The target is a condensation domain-containing protein from Actinomycetes, and the sequence used here may cover just one of its domains.

Target sequence: MLPLTTFDRVELTASQRGNWVARKLAPESSVFCAGQLIWLDGPVDPALFASSVSAVFAETDALRVRFGDDDGVPFQYVDTTTTLSTKIVDIGHGDDQIRVLARGQLTAAPAASAGEPTTNSTLVRRENGTWAWILITDILLVDGYSISLFIRRVAEVY

The site combines an exposed strand edge, from target Gly35 to Asp41, with the helices around it and a hydrophobic loop patch at target Val31 and Phe32. The binder is an 82-residue minibinder that lays its first two helices across the surface and pairs its second strand with that edge.

Starting binder: DEEEEEELEMLLEQLKNALKKGEITKEELKNILEQLLEFAKEGKKIFEEETPSVTFRFEWVNLDPGMIKMIEEFYEELEEEE

The predicted pose of the binder on its target:
Amino acid sequence: MLPLTTFDRVELTASQRGNWVARKLAPESSVFCAGQLIWLDGPVDPALFASSVSAVFAETDALRVRFGDDDGVPFQYVDTTTTLSTKIVDIGHGDDQIRVLARGQLTAAPAASAGEPTTNSTLVRRENGTWAWILITDILLVDGYSISLFIRRVAEVY
Amino acid sequence: DEEEEEELEMLLEQLKNALKKGEITKEELKNILEQLLEFAKEGKKIFEEETPSVTFRFEWVNLDPGMIKMIEEFYEELEEEE
């Protein structure tokens, strides 16, 4: 048992526990990753957008959660040192190419993180000069409502 | 595609075995499958968000239809075991 006096550890919810067990069985499966492809219609400053994503991520404890276990008993905690940088791909892509890129990032995300639940953010320039935003998250960290709230905050902060 | 479908099939079998061993509860497994179906389908509308200069238009990066069907069939089988 961990000491109680300085301990930030929290039990997993039933939903989180099931996802955690499933993830342990197949740690590099992309099935448990969620992907959003967001088309940004209008002028976007990619550096400012990326900054806004980082700022909102820093407010979003759910996306900074880490998992551990004590002899098979899982727990969670917030790692406040975790940050999110947005990769900027400043080469024009066709929209179908961008969909392929998003799929590829979704499938590659578990291996790139060694099976740890992570968040990935990429901006890709479209052929028409606007941008597309690819956001990859893990269902152990967030549900669809939480992802929607995150995206709305980014839009508000930007 | 066929490789992703084969990987999913193996995962679903592992989950079924975990259920039999008591490593996961039936409720926990049903919740996983429901979440996968929500993300795989356009089950909840992603909003359009407008700022003065930019419209955000969303789409899911969805699982292919074959994978969706596999998850649905597995869920139905799980319900029948009650």

All structures and binding effects described here are computed, and none has been measured. Each round makes its replacements in the working design, the best binder up to that point, and is compared with it.

## Round 1

With p.Leu15Asp/p.Phe39Asn/p.Val61Asn, the binder is predicted to bind worse, and the starting sequence remains the working design. Binder Leu15 normally rests on target Ala22 and Leu25, binder Phe39 against target Ala34, Ile139 and Ile147, and binder Val61 near target Ala102 and Leu106. The variant cannot be placed reliably, so its contacts are unknown. Putting polar groups into these greasy patches probably costs hydrophobic burial, though no single replacement can be blamed.

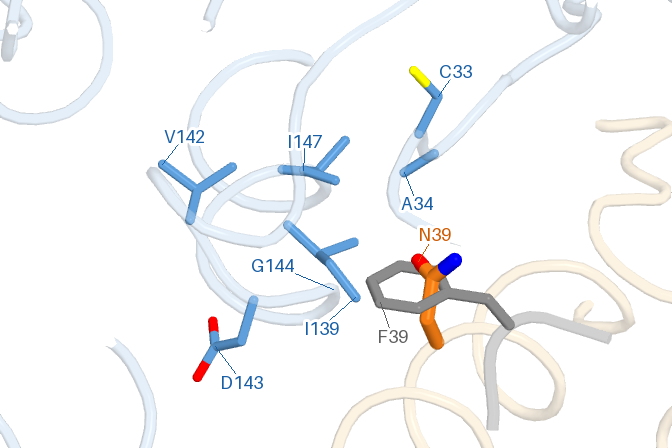
Binder p.Phe39Asn near target Ala34, Ile139 and Ile147, with the old side chain gray, the new one orange and target residues blue. Dashes in these pictures mark polar contacts in a single prediction; some don't hold up in repeat predictions, and the text doesn't count them.

## Round 2

The pair p.Glu49Ile/p.Trp60Ser outperforms the start in silico, and both replacements are carried forward. On the binder's first strand, Glu49 only grazes target Arg152 and Ala155, whereas isoleucine settles against target Ile151 and Arg152. The long aliphatic stem of arginine can make a good hydrophobic partner. On the second strand, binder Ser60 gives up the tryptophan's packing on target Gln36. The new isoleucine contacts are a plausible source of the gain, but the serine may contribute too.

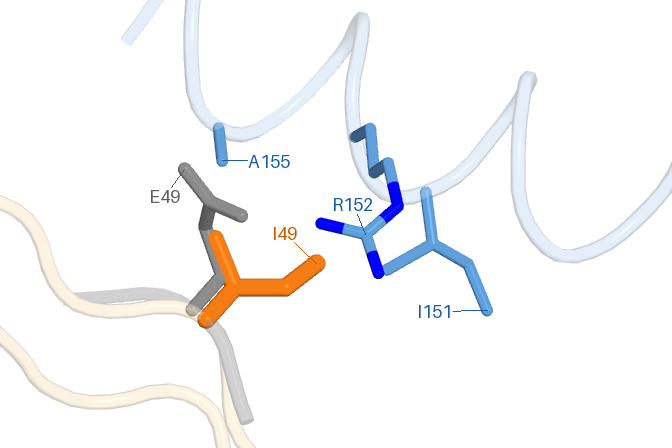
Binder p.Glu49Ile beside target Ile151, Arg152 and Ala155.

## Round 3

Predicted binding is weaker for p.Leu11Trp/p.Thr55Ala. In the first helix, binder Trp11 keeps the leucine's contacts with target Val31 and Phe32, reaches target Ala22, Leu25 and Ala26, and hydrogen-bonds to the Ala22 backbone. Meanwhile, binder Leu8 leaves target Val31 and binder Gln14 loses its bond to target Leu25, suggesting that the large ring displaces its neighbors. Binder Ala55 still pairs with the backbone of target Asp41, although alanine favors strands less than threonine does.

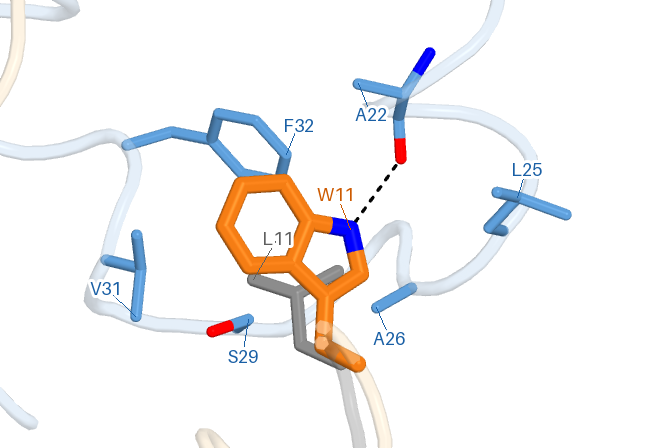
Binder p.Leu11Trp among target Ala22, Leu25, Val31 and Phe32.

## Round 4

The variant p.Gln35Trp/p.Thr51Leu/p.Ser60Gly is expected to be a weaker binder. Binder Trp35, in the second helix, turns a glancing contact into packing on target Ile139 and Asp143, with a hydrogen bond to the Ile139 backbone. Binder Leu51 meets target Ala155 from a loop. However, binder Gln14 and Leu15 lose their hold on target Leu25, and binder Ile49 slips off target Ile151. Those losses may outweigh the gains, and glycine at binder position 60 could also loosen the strand.

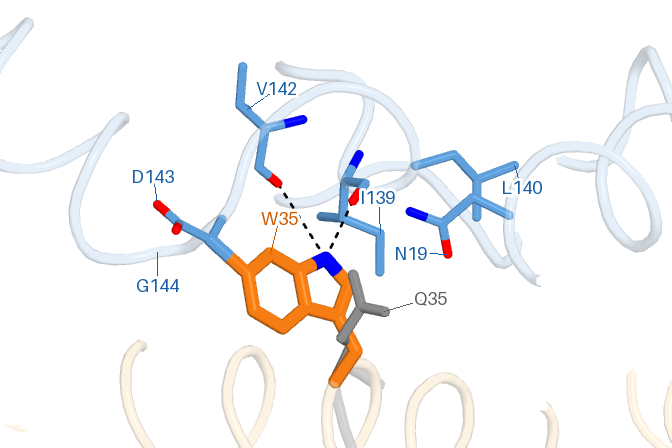
Binder p.Gln35Trp next to target Asn19, Ile139 and Asp143.

## Round 5

Making p.Val54Ile/p.Asn62Gly leaves predicted binding about the same, so neither is kept at this point. These positions lie in the loops at either end of the pairing strand. Binder Ile54 trades target Leu40 for Pro43 and Tyr158 while staying on target Asp41, Gly42 and Val44. Binder Gly62 preserves the asparagine's hydrogen bond to target Arg103, which uses the binder's backbone and so needs no side chain.

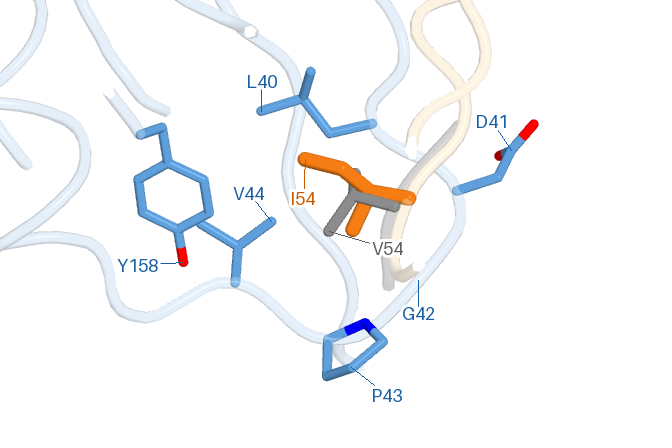
Binder p.Val54Ile by target Leu40, Pro43, Val44 and Tyr158.

## Round 6

For p.Glu4Lys/p.Asp64Trp, the prediction barely moves, and the working design stands. Reversing the charge at binder position 4 breaks a salt bridge with target Arg103, and the lysine instead reaches target Val31 and the Cys33 backbone. Binder Trp64 lies against target Arg103 and Leu106, but binder Val61 loses its backbone pairing with target Gly35. The gains and losses may roughly cancel.

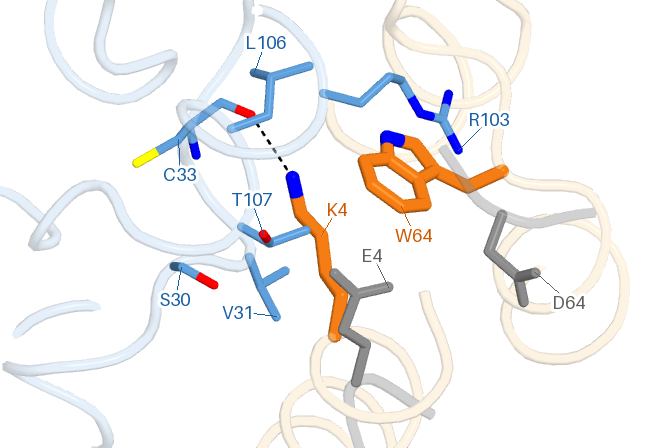
Binder p.Glu4Lys and p.Asp64Trp with target Val31, Cys33, Arg103 and Leu106.

## Round 7

The combination p.Val54Ile/p.Phe58Val/p.Val61Phe is predicted to bind better and becomes the working design. Binder Phe61 keeps the valine's backbone pairing and packing partners, and extends to target Gln36, Leu37 and Ile136. Binder Val58 covers target Ile38 and Ile151 as the phenylalanine did, using a smaller side chain well suited to strands. Binder Ile54 again reaches target Pro43 and Tyr158. Fuller packing at position 61 could help, but the credit belongs to the set.

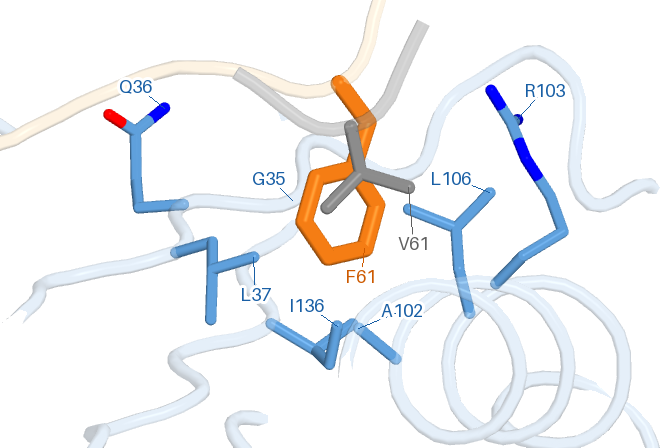
Binder p.Val61Phe amid target Gly35, Leu37, Ala102, Leu106 and Ile136.

## Round 8

With p.Gln14Leu/p.Leu63Phe, the binder performs much as before in silico, and neither replacement is retained. Binder Gln14 hydrogen-bonds from the first helix to the backbone of target Leu25, while leucine cannot and only brushes that residue and Ala26. In the loop, binder position 63 scarcely reaches target Val31 with either side chain. Extra hydrophobicity seems to offer little where there is almost nothing to bury it against.

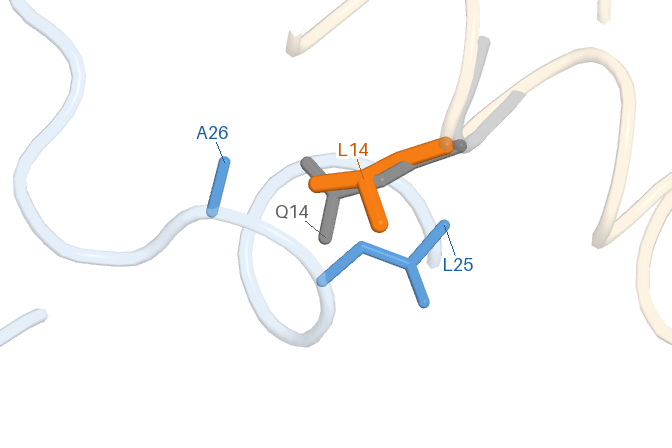
Binder p.Gln14Leu near target Leu25 and Ala26.

## Round 9

The pair p.Glu28Leu/p.Leu36His, both in the second helix, underperforms the working design in silico. Binder Leu28 still contacts target Gly18 but cannot form the glutamate's salt bridge with target Arg17. Binder His36 gains a hydrogen bond to the backbone of target Val31 and loses the leucine's packing on target Phe32. Bonds from binder Glu7 and Gln14 also disappear. The lost charge pair and a polar ring in a hydrophobic patch are both plausible costs.

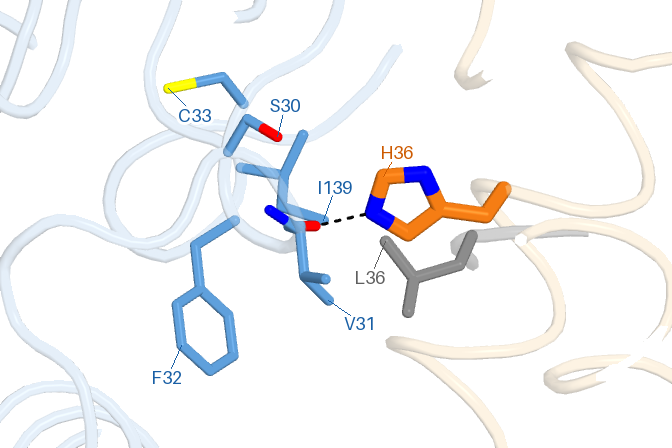
Binder p.Leu36His near target Val31, Phe32 and Ile139, with the old binder overlaid on the new pose.

## Round 10

Predicted binding is essentially unchanged by p.Phe56Leu/p.Phe61His, and both phenylalanines stay. Binder Leu56 retains target Ile38, Leu40, Trp133 and Ala155, dropping only Phe49. Binder His61 still pairs with target Gly35 but gives up the rest of the phenylalanine's packing. The contacts do not explain why so much can be lost without a penalty, which cautions against crediting round 7 to binder Phe61 alone.

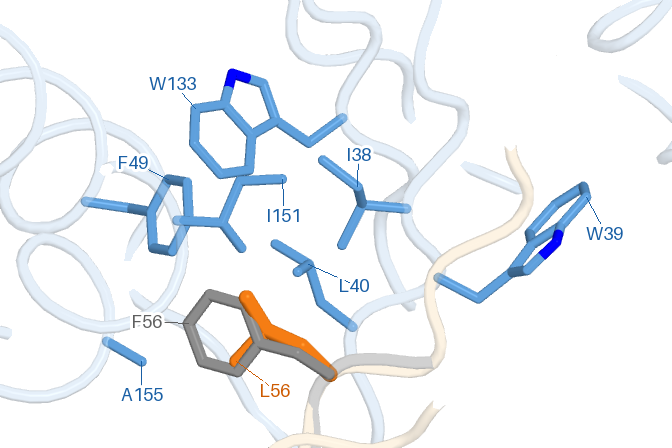
Binder p.Phe56Leu among target Ile38, Leu40, Phe49, Trp133 and Ala155.

## Round 11

The variant p.Gln14Leu/p.Ile24Met is expected to bind about as well as the working design, which it does not displace. From the loop between the binder's helices, the longer Met24 adds target Ala22 to the isoleucine's contact with Val21. Binder Leu14 once more forfeits the hydrogen bond to target Leu25. A small gain may be offsetting a small loss, or both may be negligible.

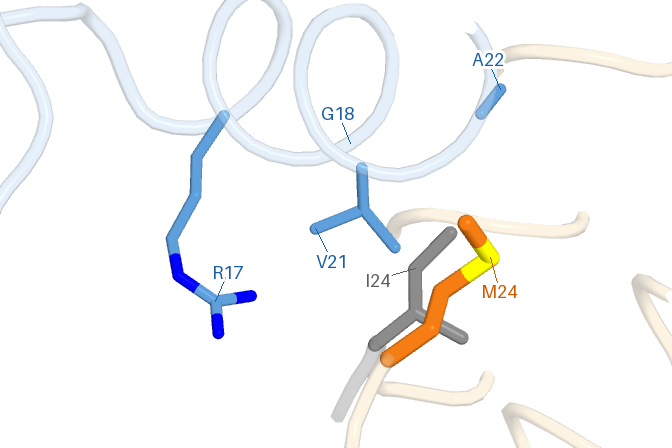
Binder p.Ile24Met alongside target Gly18, Val21 and Ala22.

## Round 12

Introducing p.Ser53Ile/p.Ser60Thr makes no clear difference in silico, so both serines remain. Binder Ile53 rests on target Pro43, which the loop serine hardly reaches. Binder Thr60 keeps the hydrogen bond that Ser60 now makes to target Gln36 and adds packing there. These modest additions probably bury too little surface to matter.

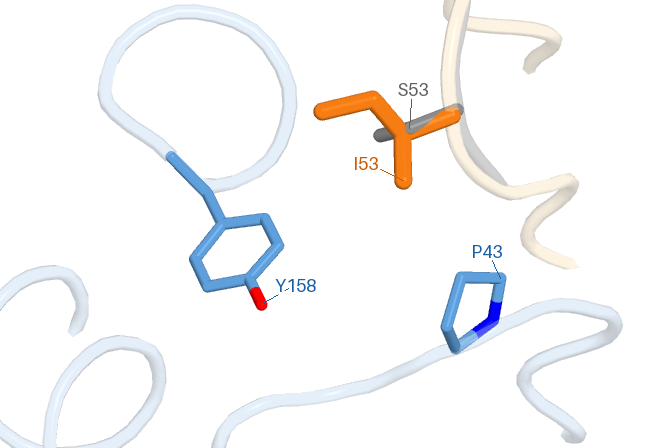
Binder p.Ser53Ile near target Pro43 and Tyr158.

## Round 13

With p.Thr55Asn/p.Phe61Leu, predicted binding again holds level, and nothing is carried forward. Both binder positions maintain their backbone pairing, Asn55 with target Asp41 and Leu61 with target Gly35. The leucine still contacts target Ala102 and Leu106, though it no longer reaches Leu37 or Ile136. Intact strand pairing may count for more here than the exact side chains.

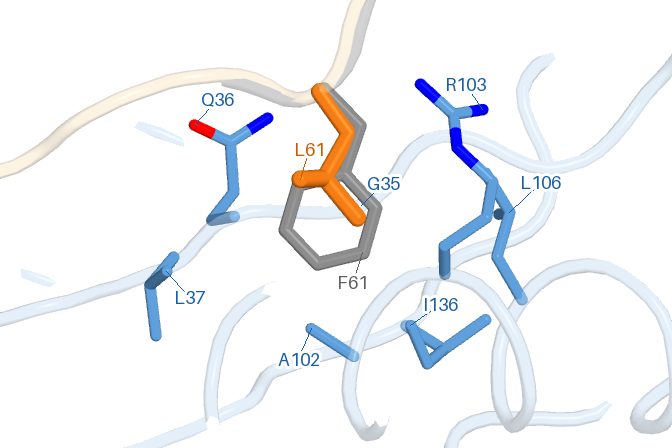
Binder p.Phe61Leu with target Gly35, Leu37, Ala102, Leu106 and Ile136.

## Round 14

The first-helix pair p.Glu7Arg/p.Leu8Met is predicted to bind neither better nor worse and is set aside. Binder Glu7 hydrogen-bonds to target Ser29 and the Ser30 backbone, whereas arginine only skims Ser30. Binder Met8 takes over the leucine's place on target Val31. The glutamate's bonds may be worth little because water can readily satisfy the same groups.

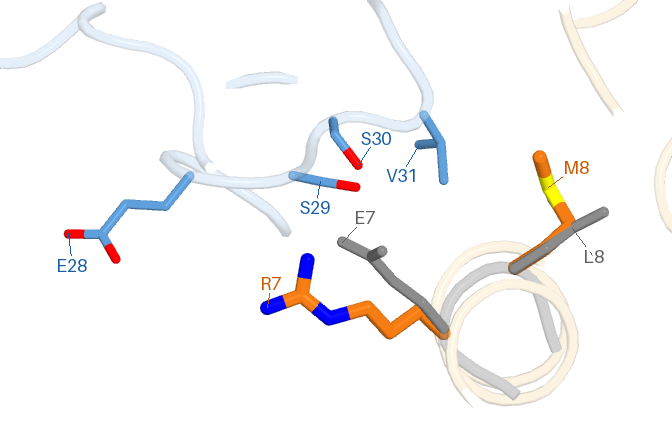
Binder p.Glu7Arg and p.Leu8Met by target Ser29, Ser30 and Val31.

## Round 15

In silico, p.Glu4Tyr/p.Phe56Leu is on a par with the working design, which stays as it is. Binder Tyr4 keeps the contact with target Thr107, spreads onto target Ser30 and Val31, and hydrogen-bonds to the Ser30 backbone. Binder Leu56 again loses target Phe49 while holding its other partners. A second level result with this leucine suggests that position 56 does not require an aromatic ring.

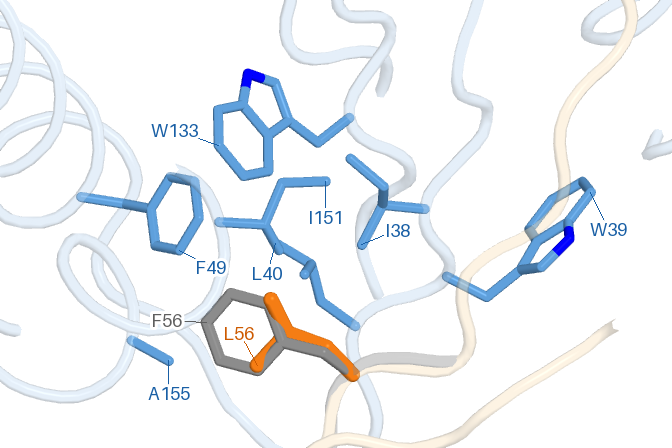
Binder p.Phe56Leu facing target Ile38, Leu40, Phe49 and Trp133.

## Round 16

The variant p.Ile24Met/p.Asn62Gly is expected to be a stronger binder, and both replacements join the working design. Binder Met24 now spans target Gly18, Val21 and Ala22. Binder Gly62 loses the backbone bond to target Arg103, while nearby binder Asp64 forms a salt bridge with that arginine, perhaps helped by a more flexible loop. Each replacement appeared earlier in a neutral pair, so the benefit may depend on their combination or on the surrounding sequence.

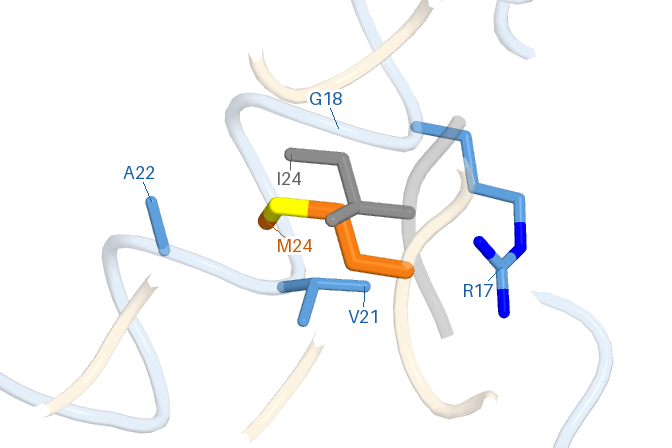
Binder p.Ile24Met against target Gly18, Val21 and Ala22.

## Round 17

For p.Glu42Arg/p.Ser53Lys/p.Leu63Phe, predicted binding is weaker. Binder Arg42 reaches target Gly144, where the helix glutamate had no lasting contact, and binder Lys53 lies on target Tyr158 and bonds to its backbone. Binder Phe63 remains peripheral. Elsewhere, binder Asp64 loses its salt bridge with target Arg103 and binder Phe47 leaves target Ser148. These losses could explain the result, and added positive charge may also be unwelcome at an arginine-rich site.

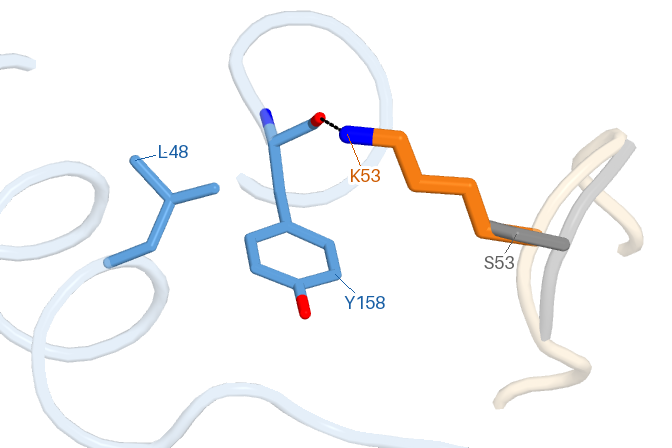
Binder p.Ser53Lys near target Leu48 and Tyr158.

## Round 18

The set p.Glu7Arg/p.Glu28Gln/p.Leu36His is predicted to bind worse. Binder Arg7 makes no persistent target contact, and binder Gln28 exchanges the salt bridge with target Arg17 for a bond to the target Ala14 backbone. Binder His36 bonds to the target Val31 backbone, with its packing shifting from Val31 to Phe32. Since Arg7 was tolerated in round 14, suspicion falls on binder positions 28 and 36. They change together here as in round 9, so their effects cannot be separated.

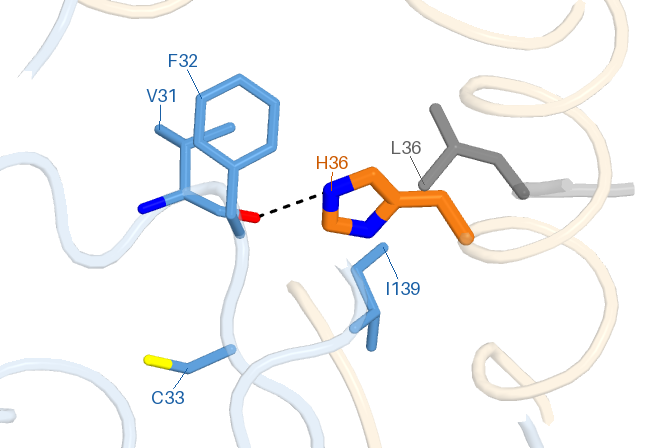
Binder p.Leu36His beside target Val31, Phe32 and Ile139.

## What the predictions favor

The best design overall comes from round 16 and carries p.Ile24Met/p.Glu49Ile/p.Val54Ile/p.Phe58Val/p.Trp60Ser/p.Val61Phe/p.Asn62Gly. It is predicted to bind far better than the start, with a confidently modelled interface.

Final binder: DEEEEEELEMLLEQLKNALKKGEMTKEELKNILEQLLEFAKEGKKIFEIETPSITFRVESFGLDPGMIKMIEEFYEELEEEE

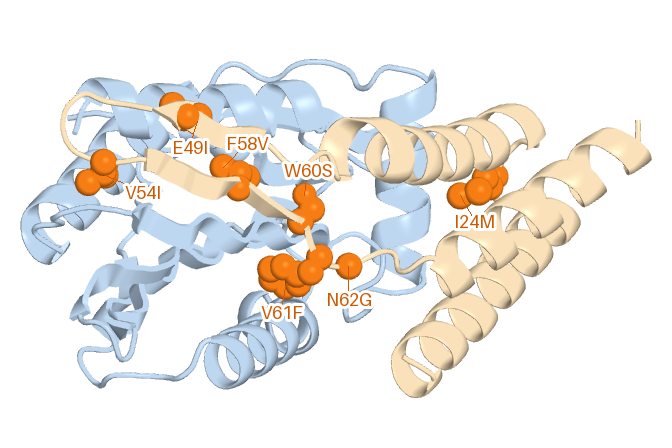
The final complex, with the target pale blue, the binder pale orange and side chains that differ from the start shown as orange spheres.

The predictions favor a binder strand that pairs with target Gly35, Leu37, Trp39 and Asp41 through binder positions 61, 59, 57 and 55. Hydrophobic side chains at binder positions 49, 54, 56 and 58 cover the surface around target Ile38, Val44 and Ile151. Exact size appears flexible, with leucine tolerated at 56 and either leucine or histidine at 61.

On the helical side, the favored binder keeps Leu11 and Leu36 at the target Val31 patch, Leu15 and Met24 by target Ala22, and Phe39 against target Ile139 and Ile147. Acidic side chains complement the surrounding arginines, with binder Glu28 meeting target Arg17, Glu59 meeting target Arg99, and Glu4 and Asp64 meeting target Arg103.

The combinations to avoid are those that make the hydrophobic anchors polar, pair His36 with loss of the Glu28 charge, or add tryptophan at binder position 11 or 35 while dislodging existing contacts. Extra contacts at the rim seldom improve predicted binding, so judge each replacement by what its neighbors lose as well as by what it gains.